Engineer: A phenylalanine in a C-terminal loop marks one end of this site on [ribosomal protein bS18]-alanine N-acetyltransferase from Ignatzschineria.

The target, possibly a single domain of the enzyme, is: MDIQTLLTLEEATLDDLDTILEIEARAYPVPWSREQMIDVFNQKVIRMKLLMNGELIGYAFVSIILDEGHLLHITVDPIHHGKRLGRYLLEHVLQLGDSHQLATIFLEVREGNTPARALYDRIGFNQVGVRKGYYPCKINGREDAIVMAYTVPSDTFNFQL

The starting design, a 63-residue minibinder, is: MSDFLRKFGWLSPWETFDLYKKEVYIVLEKQSKKLSKEEFKKLKKFGEGRIKEREERIKEMEQ

Modelled complex:
Amino acid sequence: MDIQTLLTLEEATLDDLDTILEIEARAYPVPWSREQMIDVFNQKVIRMKLLMNGELIGYAFVSIILDEGHLLHITVDPIHHGKRLGRYLLEHVLQLGDSHQLATIFLEVREGNTPARALYDRIGFNQVGVRKGYYPCKINGREDAIVMAYTVPSDTFNFQL
Amino acid sequence: MSDFLRKFGWLSPWETFDLYKKEVYIVLEKQSKKLSKEEFKKLKKFGEGRIKEREERIKEMEQ
């Protein structure tokens, strides 16, 4: 059976919080706190959860300001890595461009996260900036964030592209 | 905007405007290799118009 036929996307709610925090702790050396996660549920943020055969295995959070989407966080449980699930989830985030009439989607990514940067580049994100020292490190110092942008296609812009 | 988003150092609309302009010109540069002179002039004018429109939307939001 194709793994993608087992995948569904739903809205994440506070009932999902404990499971999300468990995945978050596995996925990041400096995970978001419980307080930061709860704040996402208290704000006007699009919250997606990825289910595989009914099991929550990933999530993404997107805020919208004007015609800009900001991908605040995107995560797949590391125990399911190697199944292209990050790309699957990201592609559904990009579909928000059409459904919410966005012009651009922005994200930040650790400078040293070569696999994620390669994925974003391959999908069509371009590097547009650097935020020096944006990310904390587990051991001493800080890491730069690469700021990337994705131009959402439109009939007029696609005609010109 | 929530305290969490401000605490995380999210870019202001004016900061994202600078990044948006860079993205427009990156896209134009990539397309310049595929388009005729006339097609590129139209695309460039369109992209620069979108930049101007976004600037006006940011100013309106501040009111």

How do they meet?

Analyst: All structures and binding effects here are computed, not measured. Binder helix 1 lies near target W32, Q36 and R131. Helix 2 crosses the target's strands, with binder E23 hydrogen-bonding to target N126 and T151. Helix 3 reaches that phenylalanine, target F157, and the target's acidic D67 and E68. Each step is compared with the reference, the best design so far.

Engineer: What do the binder replacements L11Y and K42L do?

Analyst: They are predicted to be neutral, so the reference stays. In the loop after helix 1, Y11 keeps leucine's contact with target R131 and adds a hydrogen bond to target E108. The pose shifts, gaining a salt bridge and losing a backbone hydrogen bond elsewhere. Binder position 42, in helix 3, has no lasting contact either way.

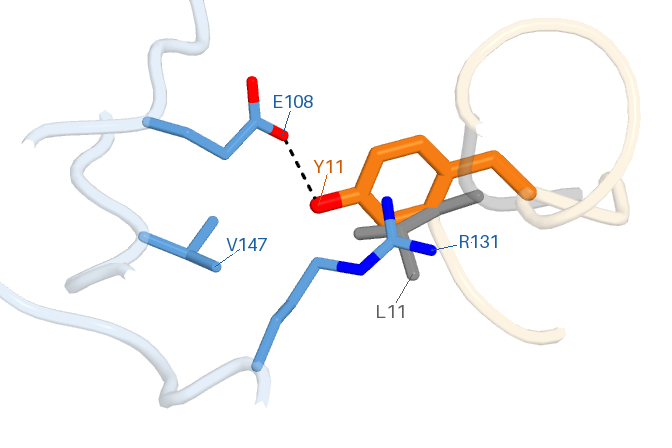
L11Y, with the old side chain gray, the new one orange, and target E108, R131 and V147 blue. Dashes in these pictures mark polar contacts in a single prediction; a bond that most other predictions lack is treated as absent in the text.

Engineer: And L5F with K30N?

Analyst: The calculation favors neither version. In helix 1, L5 grazes target L72, while F5 grazes target Q43 in a shifted pose. In helix 2, the shorter N30 loses lysine's hydrogen bond to target N126, which suggests that bond is dispensable.

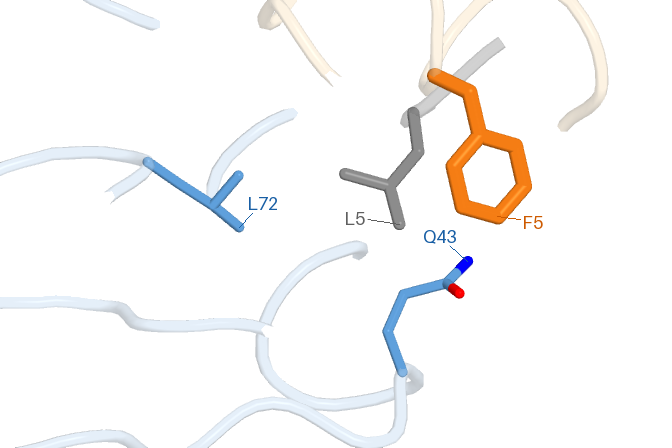
L5F beside target Q43 and L72.

Engineer: What about F4P with L5F?

Analyst: That step is predicted to be harmless, with no gain. P4 gives up phenylalanine's packing against target W32 and Q36, while F5 settles on target I65. The changes in helix 1 may offset each other.

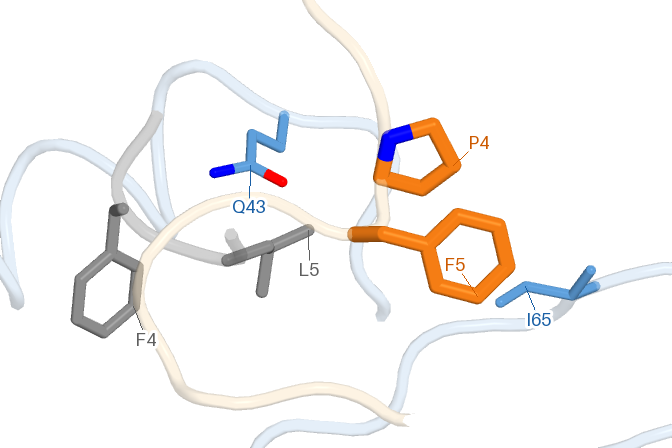
F4P and L5F near target Q43 and I65, with the old binder laid onto the new pose.

Engineer: How do E23H and R54I fare?

Analyst: They are predicted to be strongly deleterious. In the reference, E23 hydrogen-bonds to target N126 and to the side chain and backbone of target T151, while R54 in helix 3 forms salt bridges with target D67 and E68. The variant cannot be placed reliably, so its contacts are unknown, and neither replacement can be blamed alone.

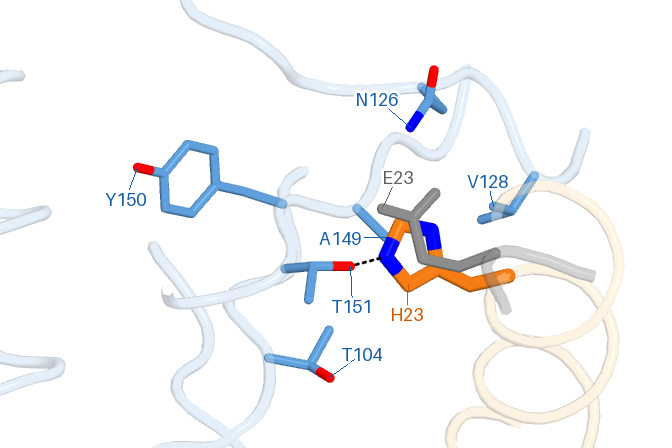
E23H with target N126, A149 and T151.

Engineer: And E23M with I58F?

Analyst: The pair is predicted to destabilize the complex, and again the pose is uncertain. Methionine lacks the carboxylate that accepts hydrogen bonds from target N126 and T151, a plausible cause. But I58, which only brushes target L66, also becomes bulkier.

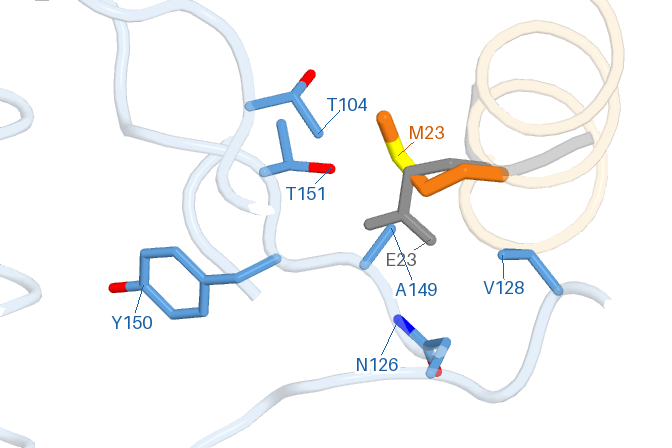
E23M with target N126, A149 and T151.

Engineer: What happens with M1S and F4R?

Analyst: They are predicted to be beneficial, and both enter the reference. At the N-terminus, S1 lightly touches target E35, Q36 and D39, where methionine has no lasting contact. R4 trades packing on target W32 and Q36 for a hydrogen bond to the backbone of target V30. Polar residues may suit this partly acidic patch better.

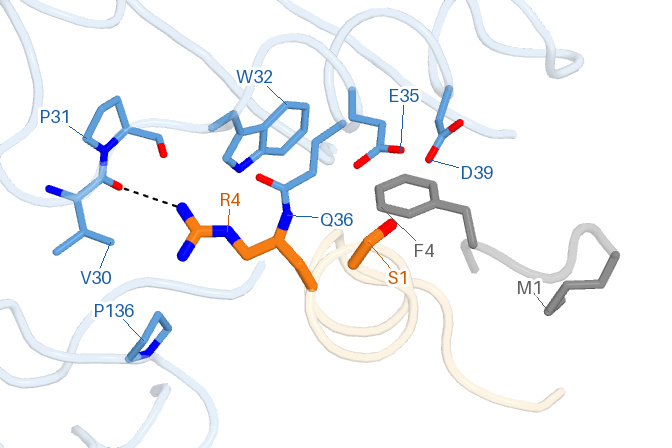
F4R and M1S near target V30, W32, Q36 and D39, with the old binder laid onto the new pose.

Engineer: What about D3I and F46N?

Analyst: This step is favored by the calculation, and both are carried forward. In helix 3, N46 keeps phenylalanine's contact with target T156, and its amide adds a hydrogen bond to that residue's backbone. I3 grazes target Q36 and D39, whereas D3 has no stable partner. The pose shifts, bringing binder E23, L28 and Q31 against target T151, F157 and F159 respectively, so the gain may be spread out.

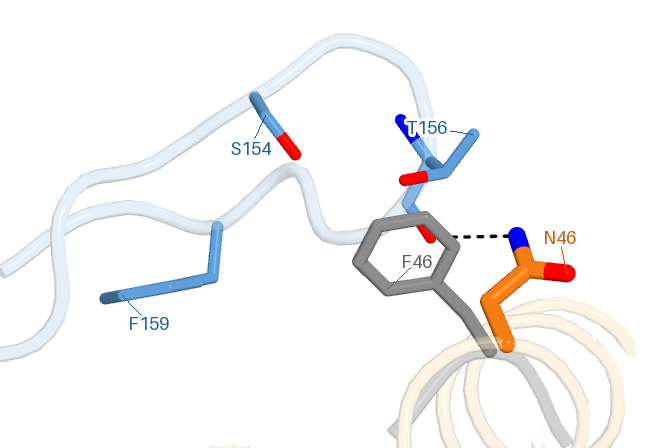
F46N beside target S154, T156 and F159.

Engineer: And L5Y with L19V?

Analyst: They are predicted to be very harmful. Y5 packs and hydrogen-bonds with target Q36, where L5 now has no lasting contact. In helix 2, V19 still meets target F106 and V128, as leucine does. Binder K34 loses its hydrogen bond to the backbone of target Q160. Valine may fill the space less well, but the contacts do not explain so large a drop.

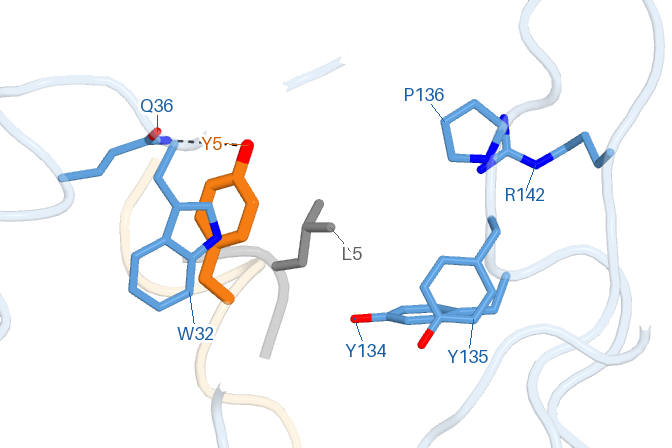
L5Y among target W32, Q36 and Y134.

Engineer: How do R4E and V27L compare?

Analyst: The calculation disfavors them. In the current reference, R4 forms a salt bridge with target D39, which glutamate cannot make; E4 merely brushes target Q36. In helix 2, L27 keeps valine's contact with target F159 but swaps target F157 for T151. The pose moves, and binder K34 and R50 lose hydrogen bonds to the target's tail. Either replacement could be responsible.

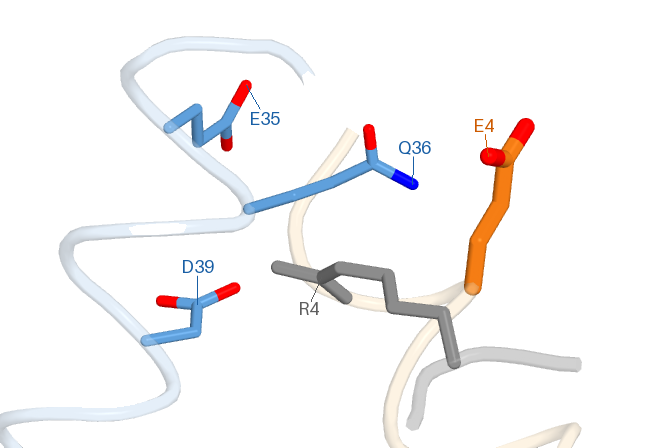
R4E near target E35, Q36 and D39.

Engineer: What of V27E with N46G?

Analyst: A deleterious effect is predicted. E27 gains a hydrogen bond to target N126 but leaves target F157, and G46 loses the bond to the backbone of target T156. Binder Q31, K34 and R50 also lose bonds to the tail, though R50 finds the backbone of target V152. A charge beside aromatic rings could be costly, as could glycine in a helix.

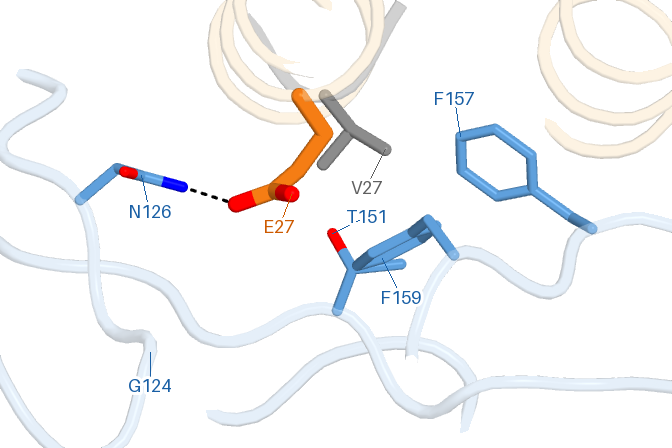
V27E with target N126, F157 and F159.

Engineer: And R4Y with L11M?

Analyst: These are predicted to be neutral. Y4 gives up the salt bridge to target D39 and just reaches target Q43, while M11 touches target R131 more lightly than leucine. That salt bridge appears not to be essential.

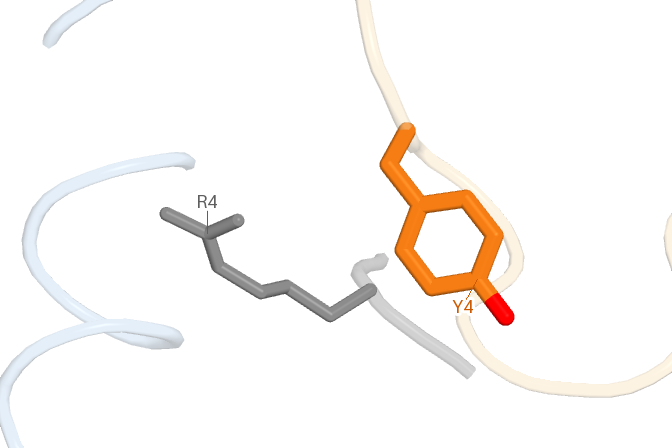
R4Y, with the old binder laid onto the new pose.

Engineer: What do R6N and M61F do?

Analyst: They are predicted neither to stabilize nor to destabilize the complex. Binder position 6 has no lasting contact before or after. At the end of helix 3, F61 rests on target L66 just as methionine does, so either hydrophobic side chain seems adequate.

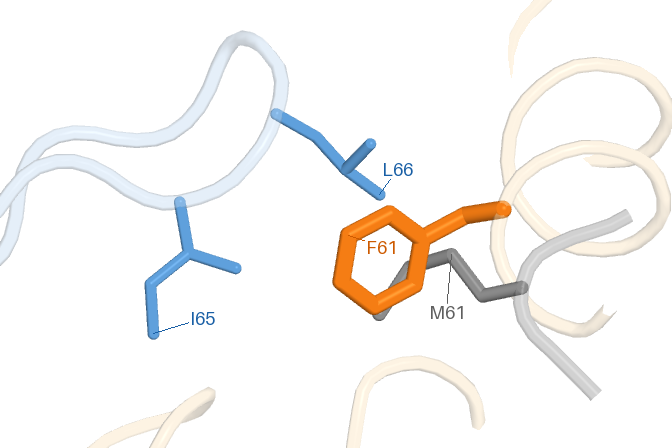
M61F beside target I65 and L66.

Engineer: How about L11Y with E23D?

Analyst: That step is strongly disfavored by the calculation, and no trustworthy pose emerges. L11Y is tolerated in an earlier pairing, so suspicion falls on E23D. Aspartate keeps the charge but is one methylene shorter, and it may fail to reach target N126 and T151 as glutamate does.

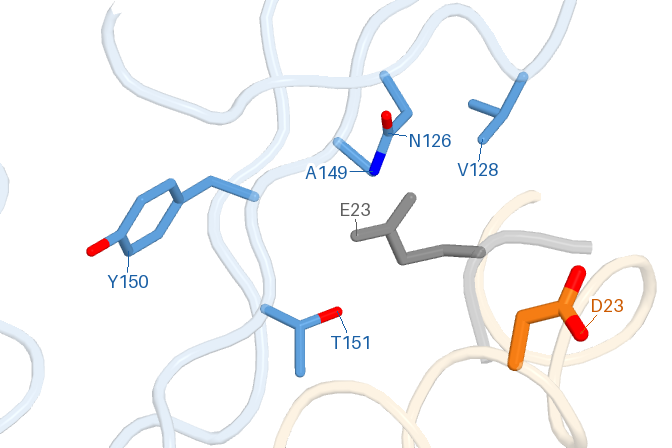
E23D near target N126, A149 and T151, with the variant laid onto the earlier design's pose.

Engineer: And W10D with L11W?

Analyst: They are predicted to be harmless, and the reference is unchanged. W10 only skims target R131, and D10 has no stable contact, so there seems little to lose. W11 takes over leucine's packing on target R131. The shifted pose costs binder Q31 and K34 their bonds to the backbone of target Q160, with no evident penalty.

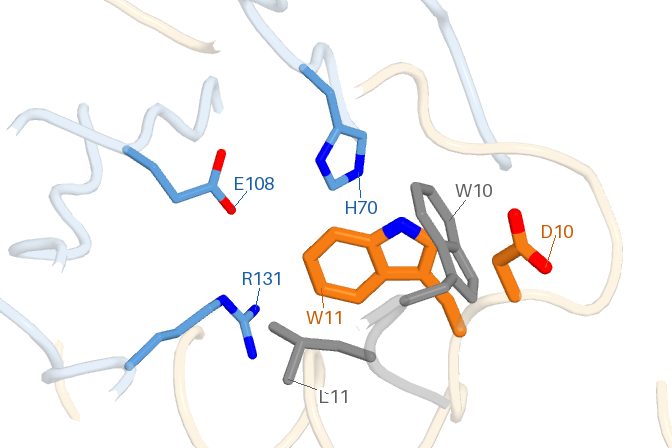
L11W and W10D near target H70, E108 and R131.

Engineer: What happens with I3L and R54A?

Analyst: The predicted effect is neutral. L3 loses isoleucine's faint contacts, A54 loses the salt bridges to target D67 and E68, and binder M61 leaves target L66. The contacts do not explain this tolerance, although exposed salt bridges often contribute little because water competes for the charges.

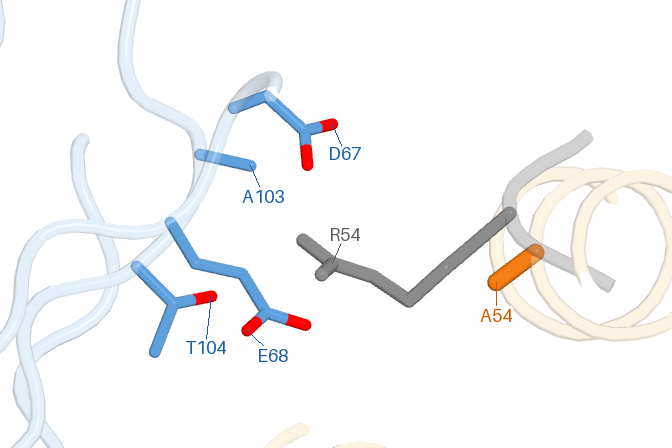
R54A beside target D67 and E68.

Engineer: And Q31V with R54Y?

Analyst: Together they are predicted to be harmful. V31 keeps contact with target F159 and adds target L161, but lacks glutamine's hydrogen bond to the backbone of target Q160. Y54 replaces the salt bridges with a hydrogen bond to target E68 and lies against target L66 and E68. The pose shifts, and binder K34 and R50 lose bonds to the tail. Since alanine is tolerated at binder position 54, tyrosine's bulk or Q31V is a likelier cause than lost charge.

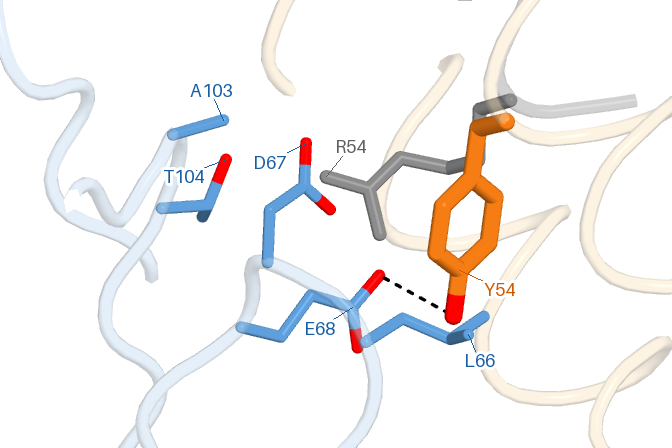
R54Y with target L66, D67 and E68.

Engineer: What about L11I and K42E?

Analyst: They are predicted to be helpful, and both join the reference. I11 loses leucine's contact with target R131, and binder position 42 still has no regular partner, so direct contacts do not explain the gain. As the pose shifts, binder V27 and Q31 move their packing from target F159 to N158, and Q31 bonds to the backbone of target N158 instead of Q160. The benefit may be indirect.

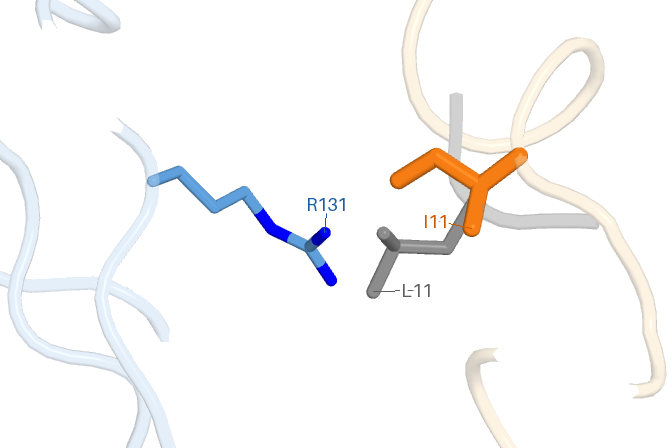
L11I beside target R131.

Engineer: And K7A with N46F?

Analyst: This pair is predicted to destabilize the complex. A7 grazes target W32, where lysine has no lasting contact. F46 lies against target F157 but forfeits the bond to the backbone of target T156. In the shifted pose, binder V27 and Q31 lose contacts with target N158, and binder F8 moves from target H70 to D39. This fits a preference for asparagine at binder position 46, though no step isolates it.

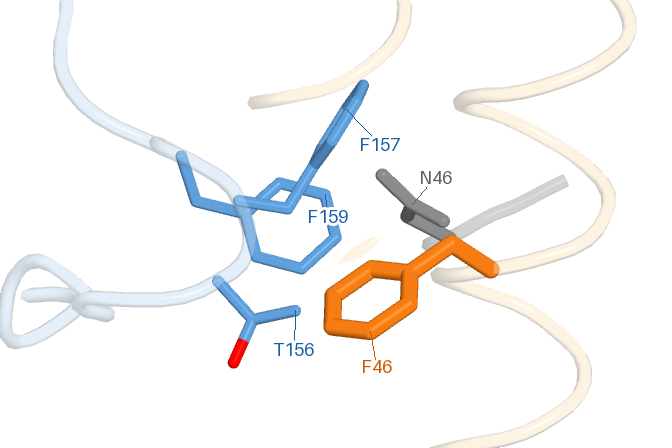
N46F with target T156, F157 and F159.

Engineer: Which design comes out best overall?

Analyst: The one carrying M1S, D3I, F4R, L11I, K42E and F46N. The calculation strongly favors it over the start, and its interface is predicted with confidence.

Its sequence is: SSIRLRKFGWISPWETFDLYKKEVYIVLEKQSKKLSKEEFKELKKNGEGRIKEREERIKEMEQ

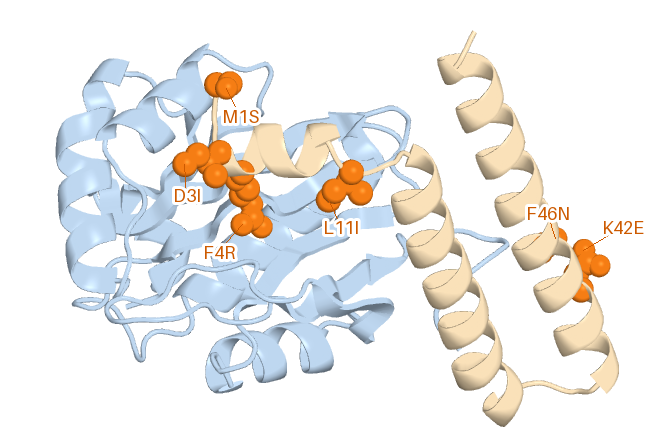
The whole final complex, with the target pale blue, the binder pale orange, and side chains that differ from the start as orange spheres.

Engineer: So what does this target want from a binder?

Analyst: The predictions favor a helix across the target's strands, with glutamate at binder position 23 reaching target N126 and T151. Nearby, binder T16, L19 and Y20 cover target F106, V128 and T104.

Along the tail, they favor hydrophobic packing combined with amides that bond to exposed backbone. Binder V24, V27, L28 and L43 gather around target F157, while binder Q31 bonds to the backbone of target N158 and F159, and binder N46 to that of target T156.

Binder R54 and R57 pair with the target's acidic edge and binder M61 covers target I65 and L66, though alanine at 54 and phenylalanine at 61 are tolerated. Binder positions 4, 10 and 11 also accept quite different side chains.

The predictions argue most consistently against replacing binder E23, even with aspartate, and strongly against L5Y with L19V. They also disfavor steps that put leucine or glutamate at binder position 27, remove N46, or combine Q31V with R54Y. Since every replacement comes with a partner, each single-position preference remains an inference.